Designing a minibinder against a Cohnella GNAT family N-acetyltransferase

A methionine on one of the target's strands stands out at this site, a flexible, nonpolar side chain with a phenylalanine and an aspartate close by. The target is a GNAT family N-acetyltransferase from Cohnella, possibly one domain of it, and the binder has 85 residues. None of these binders has been made or assayed, so all structures and outcomes are computed.

Target sequence: MNNEELPILTLTPMTEQDGQAICDWRYPPPYELFKWPTWAWMVENDREFADPDLRREQFLSTRIRNTGELVGYVQLFPMDRTLRIGMGLHPEYCDRGLGTILTKLVVEEAQRRRPEAEVDLEVEQWNTRAIRVYEKSGFAKTDSYTRKATHGTVSLFVMVWREE

Starting binder: SGSDLDSYTPKPLRLWRILHHKLRKRLGKKYRIEDLVVEYDDETRIVRVVLELENGKVYKLSSELDPYSFADINAFVDEIVARVT

Predicted structure:
Amino acid sequence: MNNEELPILTLTPMTEQDGQAICDWRYPPPYELFKWPTWAWMVENDREFADPDLRREQFLSTRIRNTGELVGYVQLFPMDRTLRIGMGLHPEYCDRGLGTILTKLVVEEAQRRRPEAEVDLEVEQWNTRAIRVYEKSGFAKTDSYTRKATHGTVSLFVMVWREE
Amino acid sequence: SGSDLDSYTPKPLRLWRILHHKLRKRLGKKYRIEDLVVEYDDETRIVRVVLELENGKVYKLSSELDPYSFADINAFVDEIVARVT
């Protein structure tokens, strides 16, 4: 992929095949924890986009418009007056300027679905790459908290999208 | 054919995400959350919560609620906030 030329991205319904592919993605350090469990485990445990109803309602695939190549995913999780967003890019497409493009697309979709909702996200405090992307996309840090996880504590920022 | 959303969605995880978000905003800086444990019983429709604050206080509450009703969830959040504050 040429780093000087950015593709146009689209959001499409997530298919079962997309979910299978996403579960195979593996990230280099320090991002190893962003991998998903295997597809088989996700199905057995009815997790997230392996559940067909959640997949239809909360998840979208991200594709390069011209080729149709799957390069990312999006989650939109309604929490009453807040729409919580999440997203990921294929490991080979990280650090290529696509994060800001994807984030702005997700905000547009969130606003289309819930025009009155506050759009927010959570990001690990150590993930300065993602934080910079979200700040460039119009998000601002509004809160932080720590929670317990399987192998220690996770410190998070909450960031809220602010219309300019 | 198995398209019942309730059969495939872990209700305690959904409730945890929504309750944690709402409680963090409502309790603010004075009552920071240290830990939140959520259990849900499908047969009784009872949610059980254990809320631990950074100041060491622990609160245990339960309520009958529909995990897909924001009105029910908001009423339970109101009850928790009243107990804490």
């Amino acid at each position: 992929m040429n780093n000087e030329e950015l593709p146009i991205l689209t959001l499409t319904p997530m298919t079962e095949q997309d979910g299978q592919a996403i579960c195979d993605w593996r990230y280099p350090p320090p991002y190893e924890l962003f991998k998903w469990p295997t597809w088989a485990w996700m199905v057995e445990n009815d997790r997230e986009f392996a559940d067909p109803d959640l997949r239809r309602e909360q998840f979208l695939s991200t594709r390069i418009r011209n080729t149709g190549e799957l390069v990312g995913y999006v989650q939109l999780f309604p929490m009453d007056r807040t729409l919580r967003i999440g997203m990921g890019l294929h490991p080979e497409y990280c650090d290529r300027g696509l994060g800001t493009i994807l984030t702005k697309l997700v905000v547009e979709e969130a606003q289309r679905r819930r025009p009155e909702a506050e759009v927010d996200l959570e990001v690990e405090q150590w993930n300065t790459r993602a934080i910079r992307v979200y700040e460039k996309s119009g998000f601002a840090k509004t809160d932080s908290y720590t929670r317990k996880a399987t192998h220690g504590t996770v410190s998070l920022f909450v960031m809220v999208w602010r219309e300019e | 054919s198995g398209s019942d959303l309730d059969s495939y969605t872990p209700k305690p995880l959904r409730l945890w995400r929504i309750l944690h978000h709402k409680l963090r905003k409502r309790l603010g800086k004075k009552y920071r959350i240290e830990d939140l444990v959520v259990e849900y019983d499908d047969e009784t429709r009872i949610v059980r919560v254990v809320l631990e604050l950074e100041n060491g206080k622990v609160y245990k509450l339960s309520s009958e609620l529909d995990p897909y009703s924001f009105a029910d969830i908001n009423a339970f959040v109101d009850e928790i906030v009243a107990r804490v504050t």

The starting binder lays its first helix across the target's strands, from F77 and M79 to D143 and Y145, while its second helix meets target M79 and D80. Each design is compared with the template, the best binder up to that point.

Design 1. Changing I to M at position 18, in the first helix, makes the modelled interaction weaker. The isoleucine rests against target F77 and M79, whereas methionine reaches only M79, and binder R14 now leans on F77. The branched, less flexible side chain probably fills this nonpolar spot better. The starting binder remains the template.

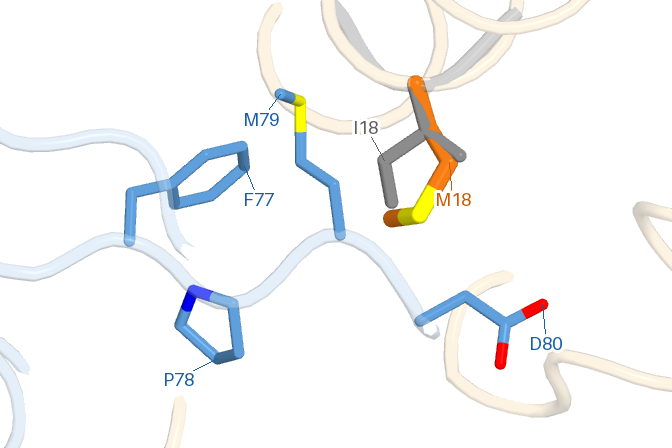
I to M at position 18 beside target F77 and M79, with the old side chain in gray, the new one in orange and target residues in blue. Here and below, any dashes link polar atoms that lie close in one sampled model; a bond that most other predictions lack is treated as absent in the text.

Design 2. D to N at position 4 and R to K at position 17 together rank better. In the N-terminal loop, N4 grazes target R147, where the aspartate had no lasting contact. In the first helix, K17 still lies against target F77 but lacks the arginine's salt bridge to E48 in this model. The binder also repositions, and the contacts do not show which change helps. Both are carried forward in the new template.

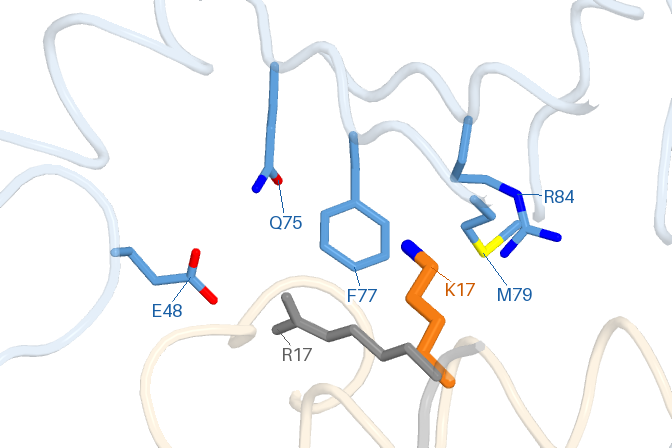
R to K at position 17, with target E48, F77 and M79.

Design 3. R to M at position 24, in the first helix, is predicted to impair binding severely. Methionine keeps the arginine's contact with target D143 and Y145 but cannot form its salt bridge to D143, and binder K22 no longer rests against target D80. The salt bridge appears to be worth more than relief from the nearby positive charge of target R84.

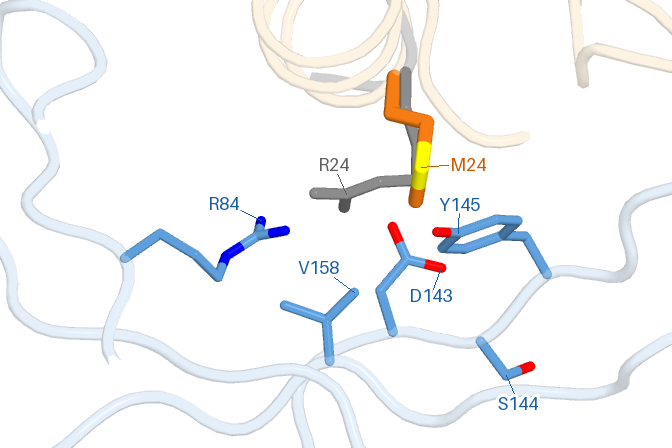
R to M at position 24, with target R84, D143 and Y145.

Design 4. With F to L at position 70, the design ranks far worse. The phenylalanine, in the second helix, covers target M79 and D80. With leucine the binder cannot be placed reliably, so its new contacts are unknown. A smaller aliphatic group may be unable to replace the broad face of the ring.

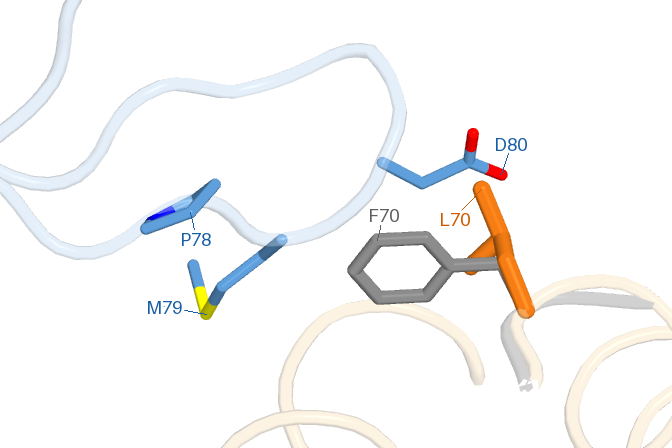
F to L at position 70, overlaid on the template's pose near target P78, M79 and D80.

Design 5. The pairing of L to N at position 13 with H to F at position 21, both in the first helix, is computed to be unfavorable. Neither residue at 13 holds onto the target. F21 touches target M79 and T82 as the histidine does, but cannot hydrogen bond to T82. The binder moves: its N4 and S7 find target F34 and W36, while its W16 leaves target R147 and its R24 loses close packing with D143. The missing hydrogen bond is a plausible cause, though the change at 13 may contribute.

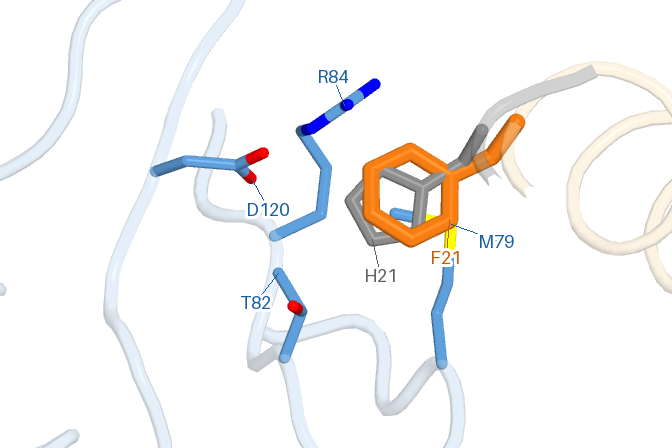
H to F at position 21, with target M79, T82 and R84.

Design 6. S to K at position 7 and H to A at position 20 leave the modelled interaction much weaker. In the template, the loop serine only brushes target E48, while the helical histidine lies against target Y145. The variant has no dependable placement. Removing a ring from beside the tyrosine could explain this, but the added lysine could also be responsible.

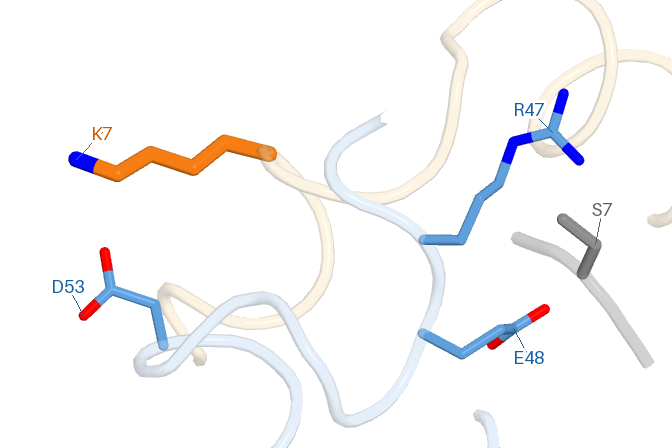
S to K at position 7, overlaid on the template's pose near target R47, E48 and D53.

Design 7. Y to L at position 8, in the N-terminal loop, is predicted to improve binding. The backbone hydrogen bond at this position moves from target E48 to R47, binder D6 gains a backbone hydrogen bond to R47 as well, and the binder settles differently. Because these bonds involve the main chain, leucine probably acts indirectly, letting the loop lie more comfortably along the target. This becomes the template, carrying N4, L8 and K17.

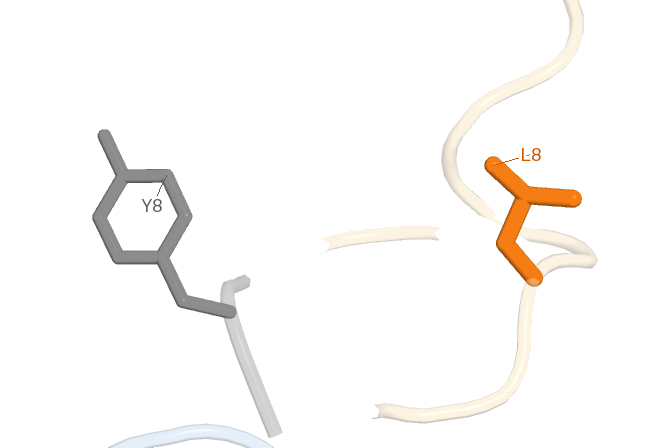
Y to L at position 8, with the old binder overlaid on the new pose and no target residue near enough to draw.

Design 8. Combining H to R at position 20 with R to S at position 32 ranks far worse. R20 preserves the contact with target Y145. In the loop after the first helix, however, S32 gives up both the salt bridge to target D143 and the hydrogen bond to the backbone of S144. Serine is short and uncharged, which makes it the likelier cause, although neither change is made alone.

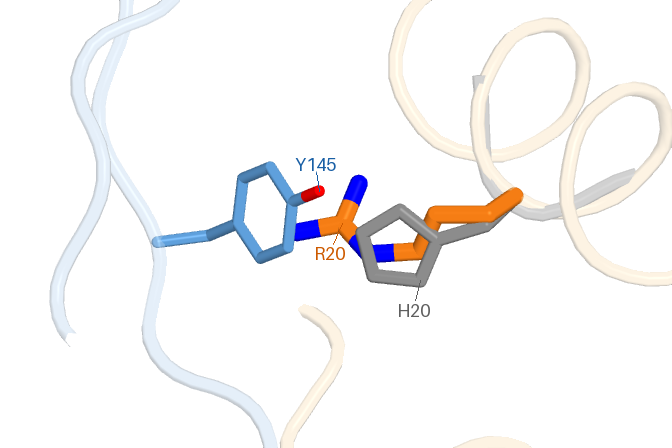
H to R at position 20, beside target Y145.

Design 9. E to L at position 34, on the first strand, is computed to be strongly unfavorable. The glutamate only skims target T146, while leucine lies against target K148. Other contacts appear too: binder D35 meets target K148, binder R24 meets V158, and binder K29 forms a salt bridge with D143. These gains do not explain the result. The negative charge may suit the neighborhood of target R147 and K148, or matter within the binder.

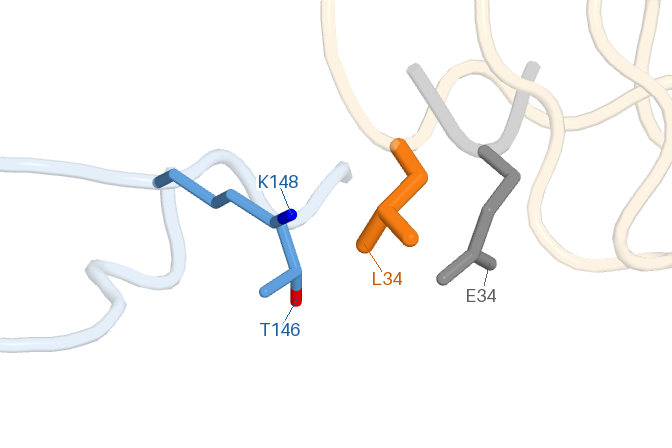
E to L at position 34, with target T146 and K148.

Design 10. The modelled interaction gets much weaker with V to I at position 49. Neither side chain, on the second strand, makes steady contact with the target, so the interface offers no explanation. The extra bulk may disturb the binder's own packing.

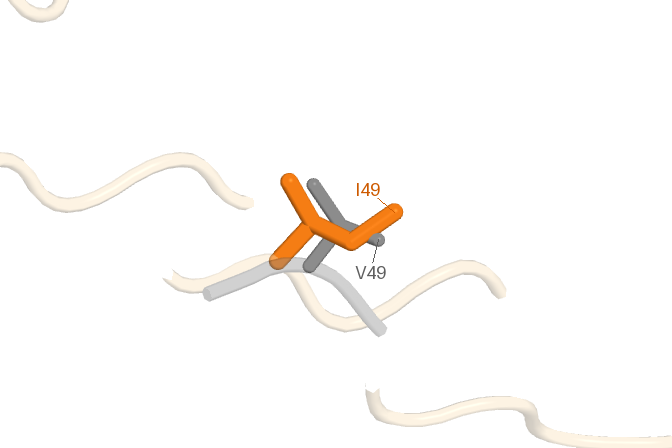
V to I at position 49, with no target residue near enough to draw.

Design 11. S to T at position 3 and D to L at position 6 are together predicted to impair binding. Both lie in the N-terminal loop. Position 3 trades target K148 for a glancing touch on W36, and position 6 trades its backbone hydrogen bond to target R47 for contact with P37. As the binder shifts, its P10 leaves target D46 and its D35 forms a salt bridge with K148. The loop seems to find a less suitable resting place, though either change could drive it there.

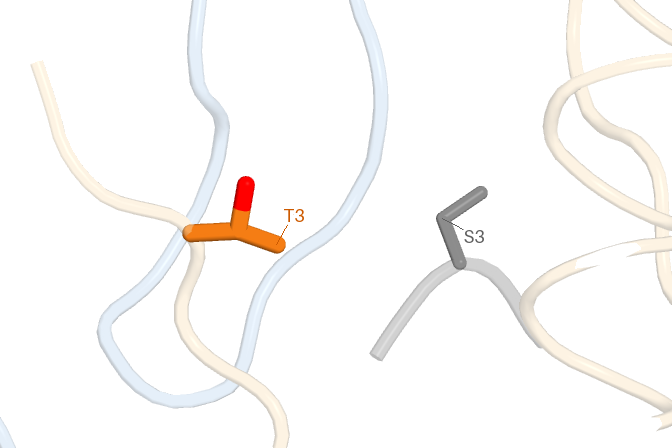
S to T at position 3, with the old binder overlaid on the new pose and no target residue near enough to draw.

Design 12. D to L at position 6, now with E to L at position 34, ranks far worse. L6 has no lasting target contact, and L34 skims target T146 much as the glutamate does. Binder D35 gains contact with target K148, but the backbone hydrogen bonds from positions 6 and 8 to target R47 vanish, as does the contact of binder L5 with R147. Since L34 alone is very unfavorable, the share due to L6 is uncertain.

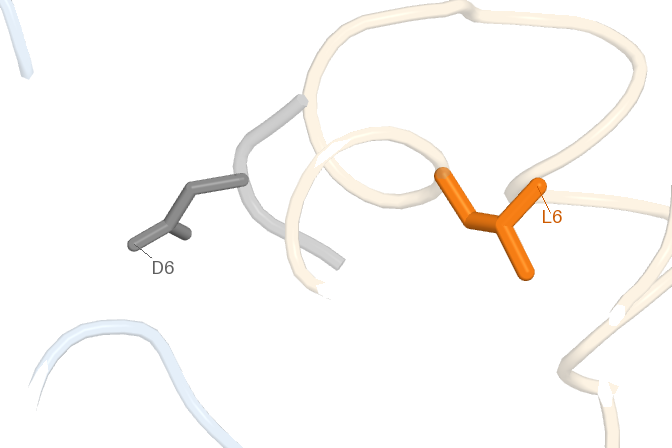
D to L at position 6, with the old binder overlaid on the new pose and no target residue near enough to draw.

Design 13. D to E at position 6 leaves predicted binding about the same. Glutamate keeps both the negative charge and the backbone hydrogen bond to target R47, suggesting some tolerance for side chain length here. The template retains D6.

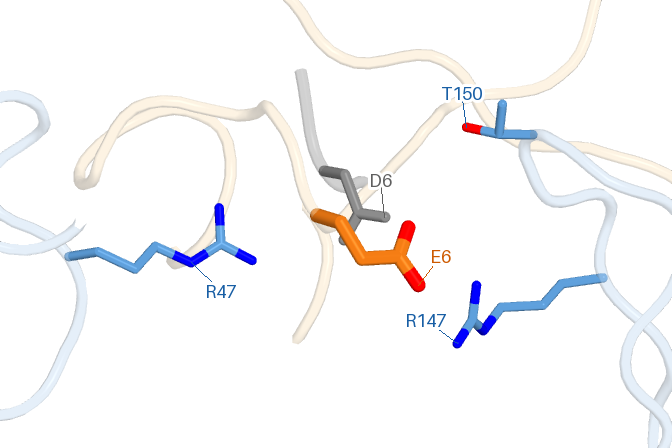
D to E at position 6, with target R47, R147 and T150.

Design 14. When S to T at position 3 accompanies E to L at position 34, the modelled interaction gets weaker. T3 leaves target K148 and just reaches R56, L34 has no steady partner, and binder L8 loses its backbone hydrogen bond to target R47. The setback is smaller than with L34 alone, for reasons the contacts do not reveal.

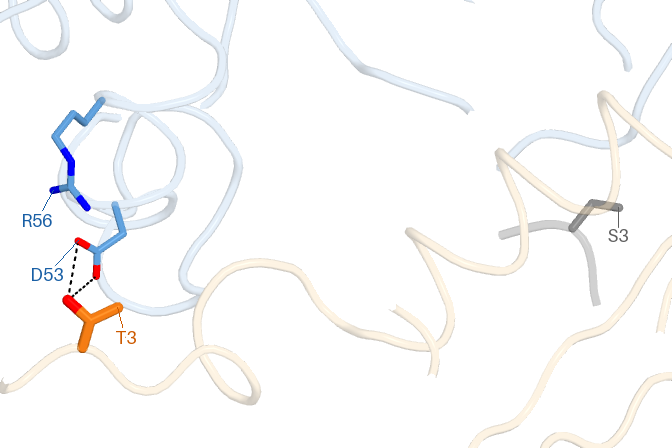
S to T at position 3, with the old binder overlaid on the new pose near target D53 and R56.

Design 15. S to W at position 3 plus R to Y at position 32 is computed to be highly unfavorable. W3 stays against target K148. Y32 hydrogen bonds to the backbone of target S144 and T146 and touches Y145, but the salt bridge to D143 is gone. Binder R24 also loses close packing with D143 while gaining a hydrogen bond to the S144 backbone. As in design 8, a neutral residue at 32 may fail to replace the charge pair, though the bulky tryptophan could share the blame.

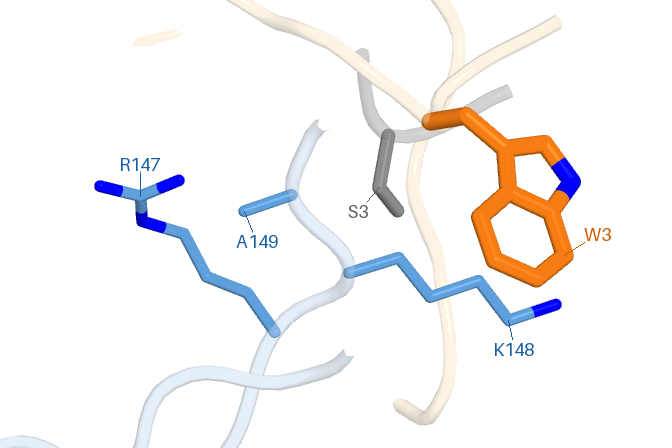
S to W at position 3, with target R147, K148 and A149.

Design 16. K to L at position 17 is predicted to impair binding sharply. In the current template, the lysine both lies against target F77 and forms a salt bridge with E48. Leucine keeps only the F77 contact. The binder shifts and its R14 meets F77, while its L5, D6 and L8 lose their hold on target R147 and R47. Arginine and lysine both offer a nonpolar stem with a positive tip, and that tip may help steady the neighboring contacts.

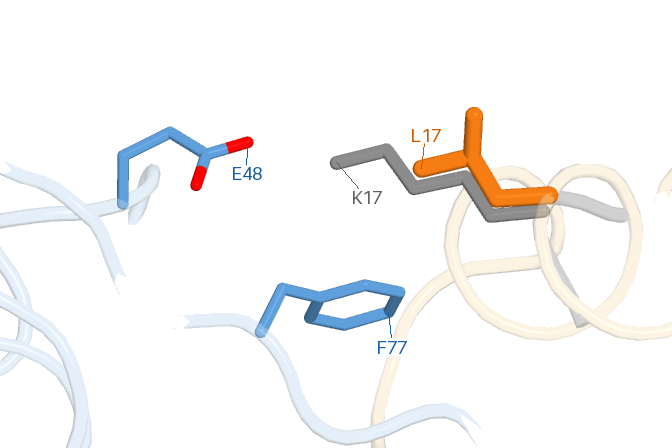
K to L at position 17, with target E48 and F77.

Design 17. R to N at position 24 together with F to I at position 70 ranks far worse. The template's salt bridge from R24 to target D143 and its ring over target M79 and D80 are both removed, and no reliable binding position emerges. The effects cannot be separated, but the result agrees with designs 3 and 4.

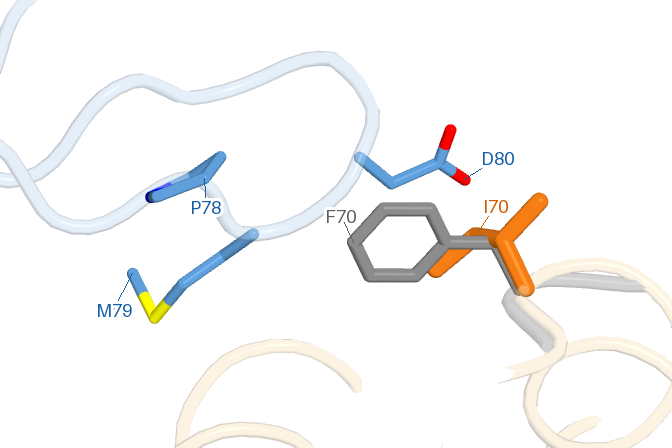
F to I at position 70, overlaid on the template's pose near target P78, M79 and D80.

Design 7 is the best overall. It ranks far better than the starting binder and has a confidently predicted interface. It carries D to N at position 4, Y to L at position 8 and R to K at position 17.

Final binder: SGSNLDSLTPKPLRLWKILHHKLRKRLGKKYRIEDLVVEYDDETRIVRVVLELENGKVYKLSSELDPYSFADINAFVDEIVARVT

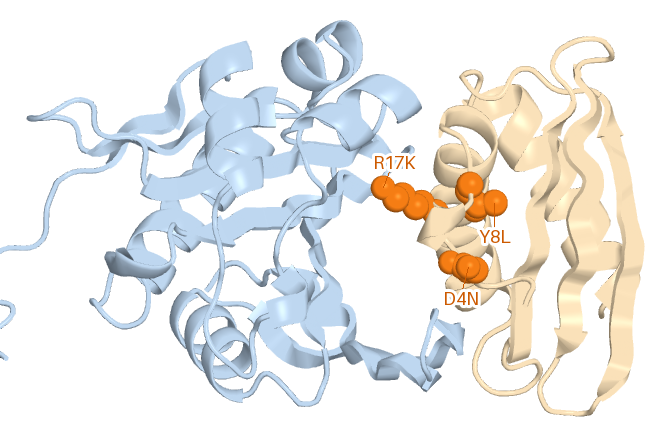
The final complex, with the target in pale blue, the binder in pale orange and the side chains that differ from the start as orange spheres.

For this target, the predictions favor nonpolar cover over F77 and M79, flanked by positive side chains that reach its acidic residues. The clearest evidence supports a branched isoleucine at binder position 18, an aromatic ring at 70, lysine at 17 for target E48 and F77, and arginine at 24 for target D143. Paired changes suggest, less firmly, keeping arginine at 32 for D143, histidine at 21 for its hydrogen bond to target T82, and histidine at 20 against target Y145. Binder W16, K22, K25 and N74 complete the modelled interface with target R147, D80 and E118, but are never varied.

In the N-terminal loop, the predictions favor leucine over tyrosine at 8 and accept either acidic residue at 6, preserving the backbone hydrogen bonds to target R47. They argue against replacing the charged residues at 17, 24 or 34 with nonpolar ones, and against enlarging V49 to isoleucine, even though it makes no steady contact with the target.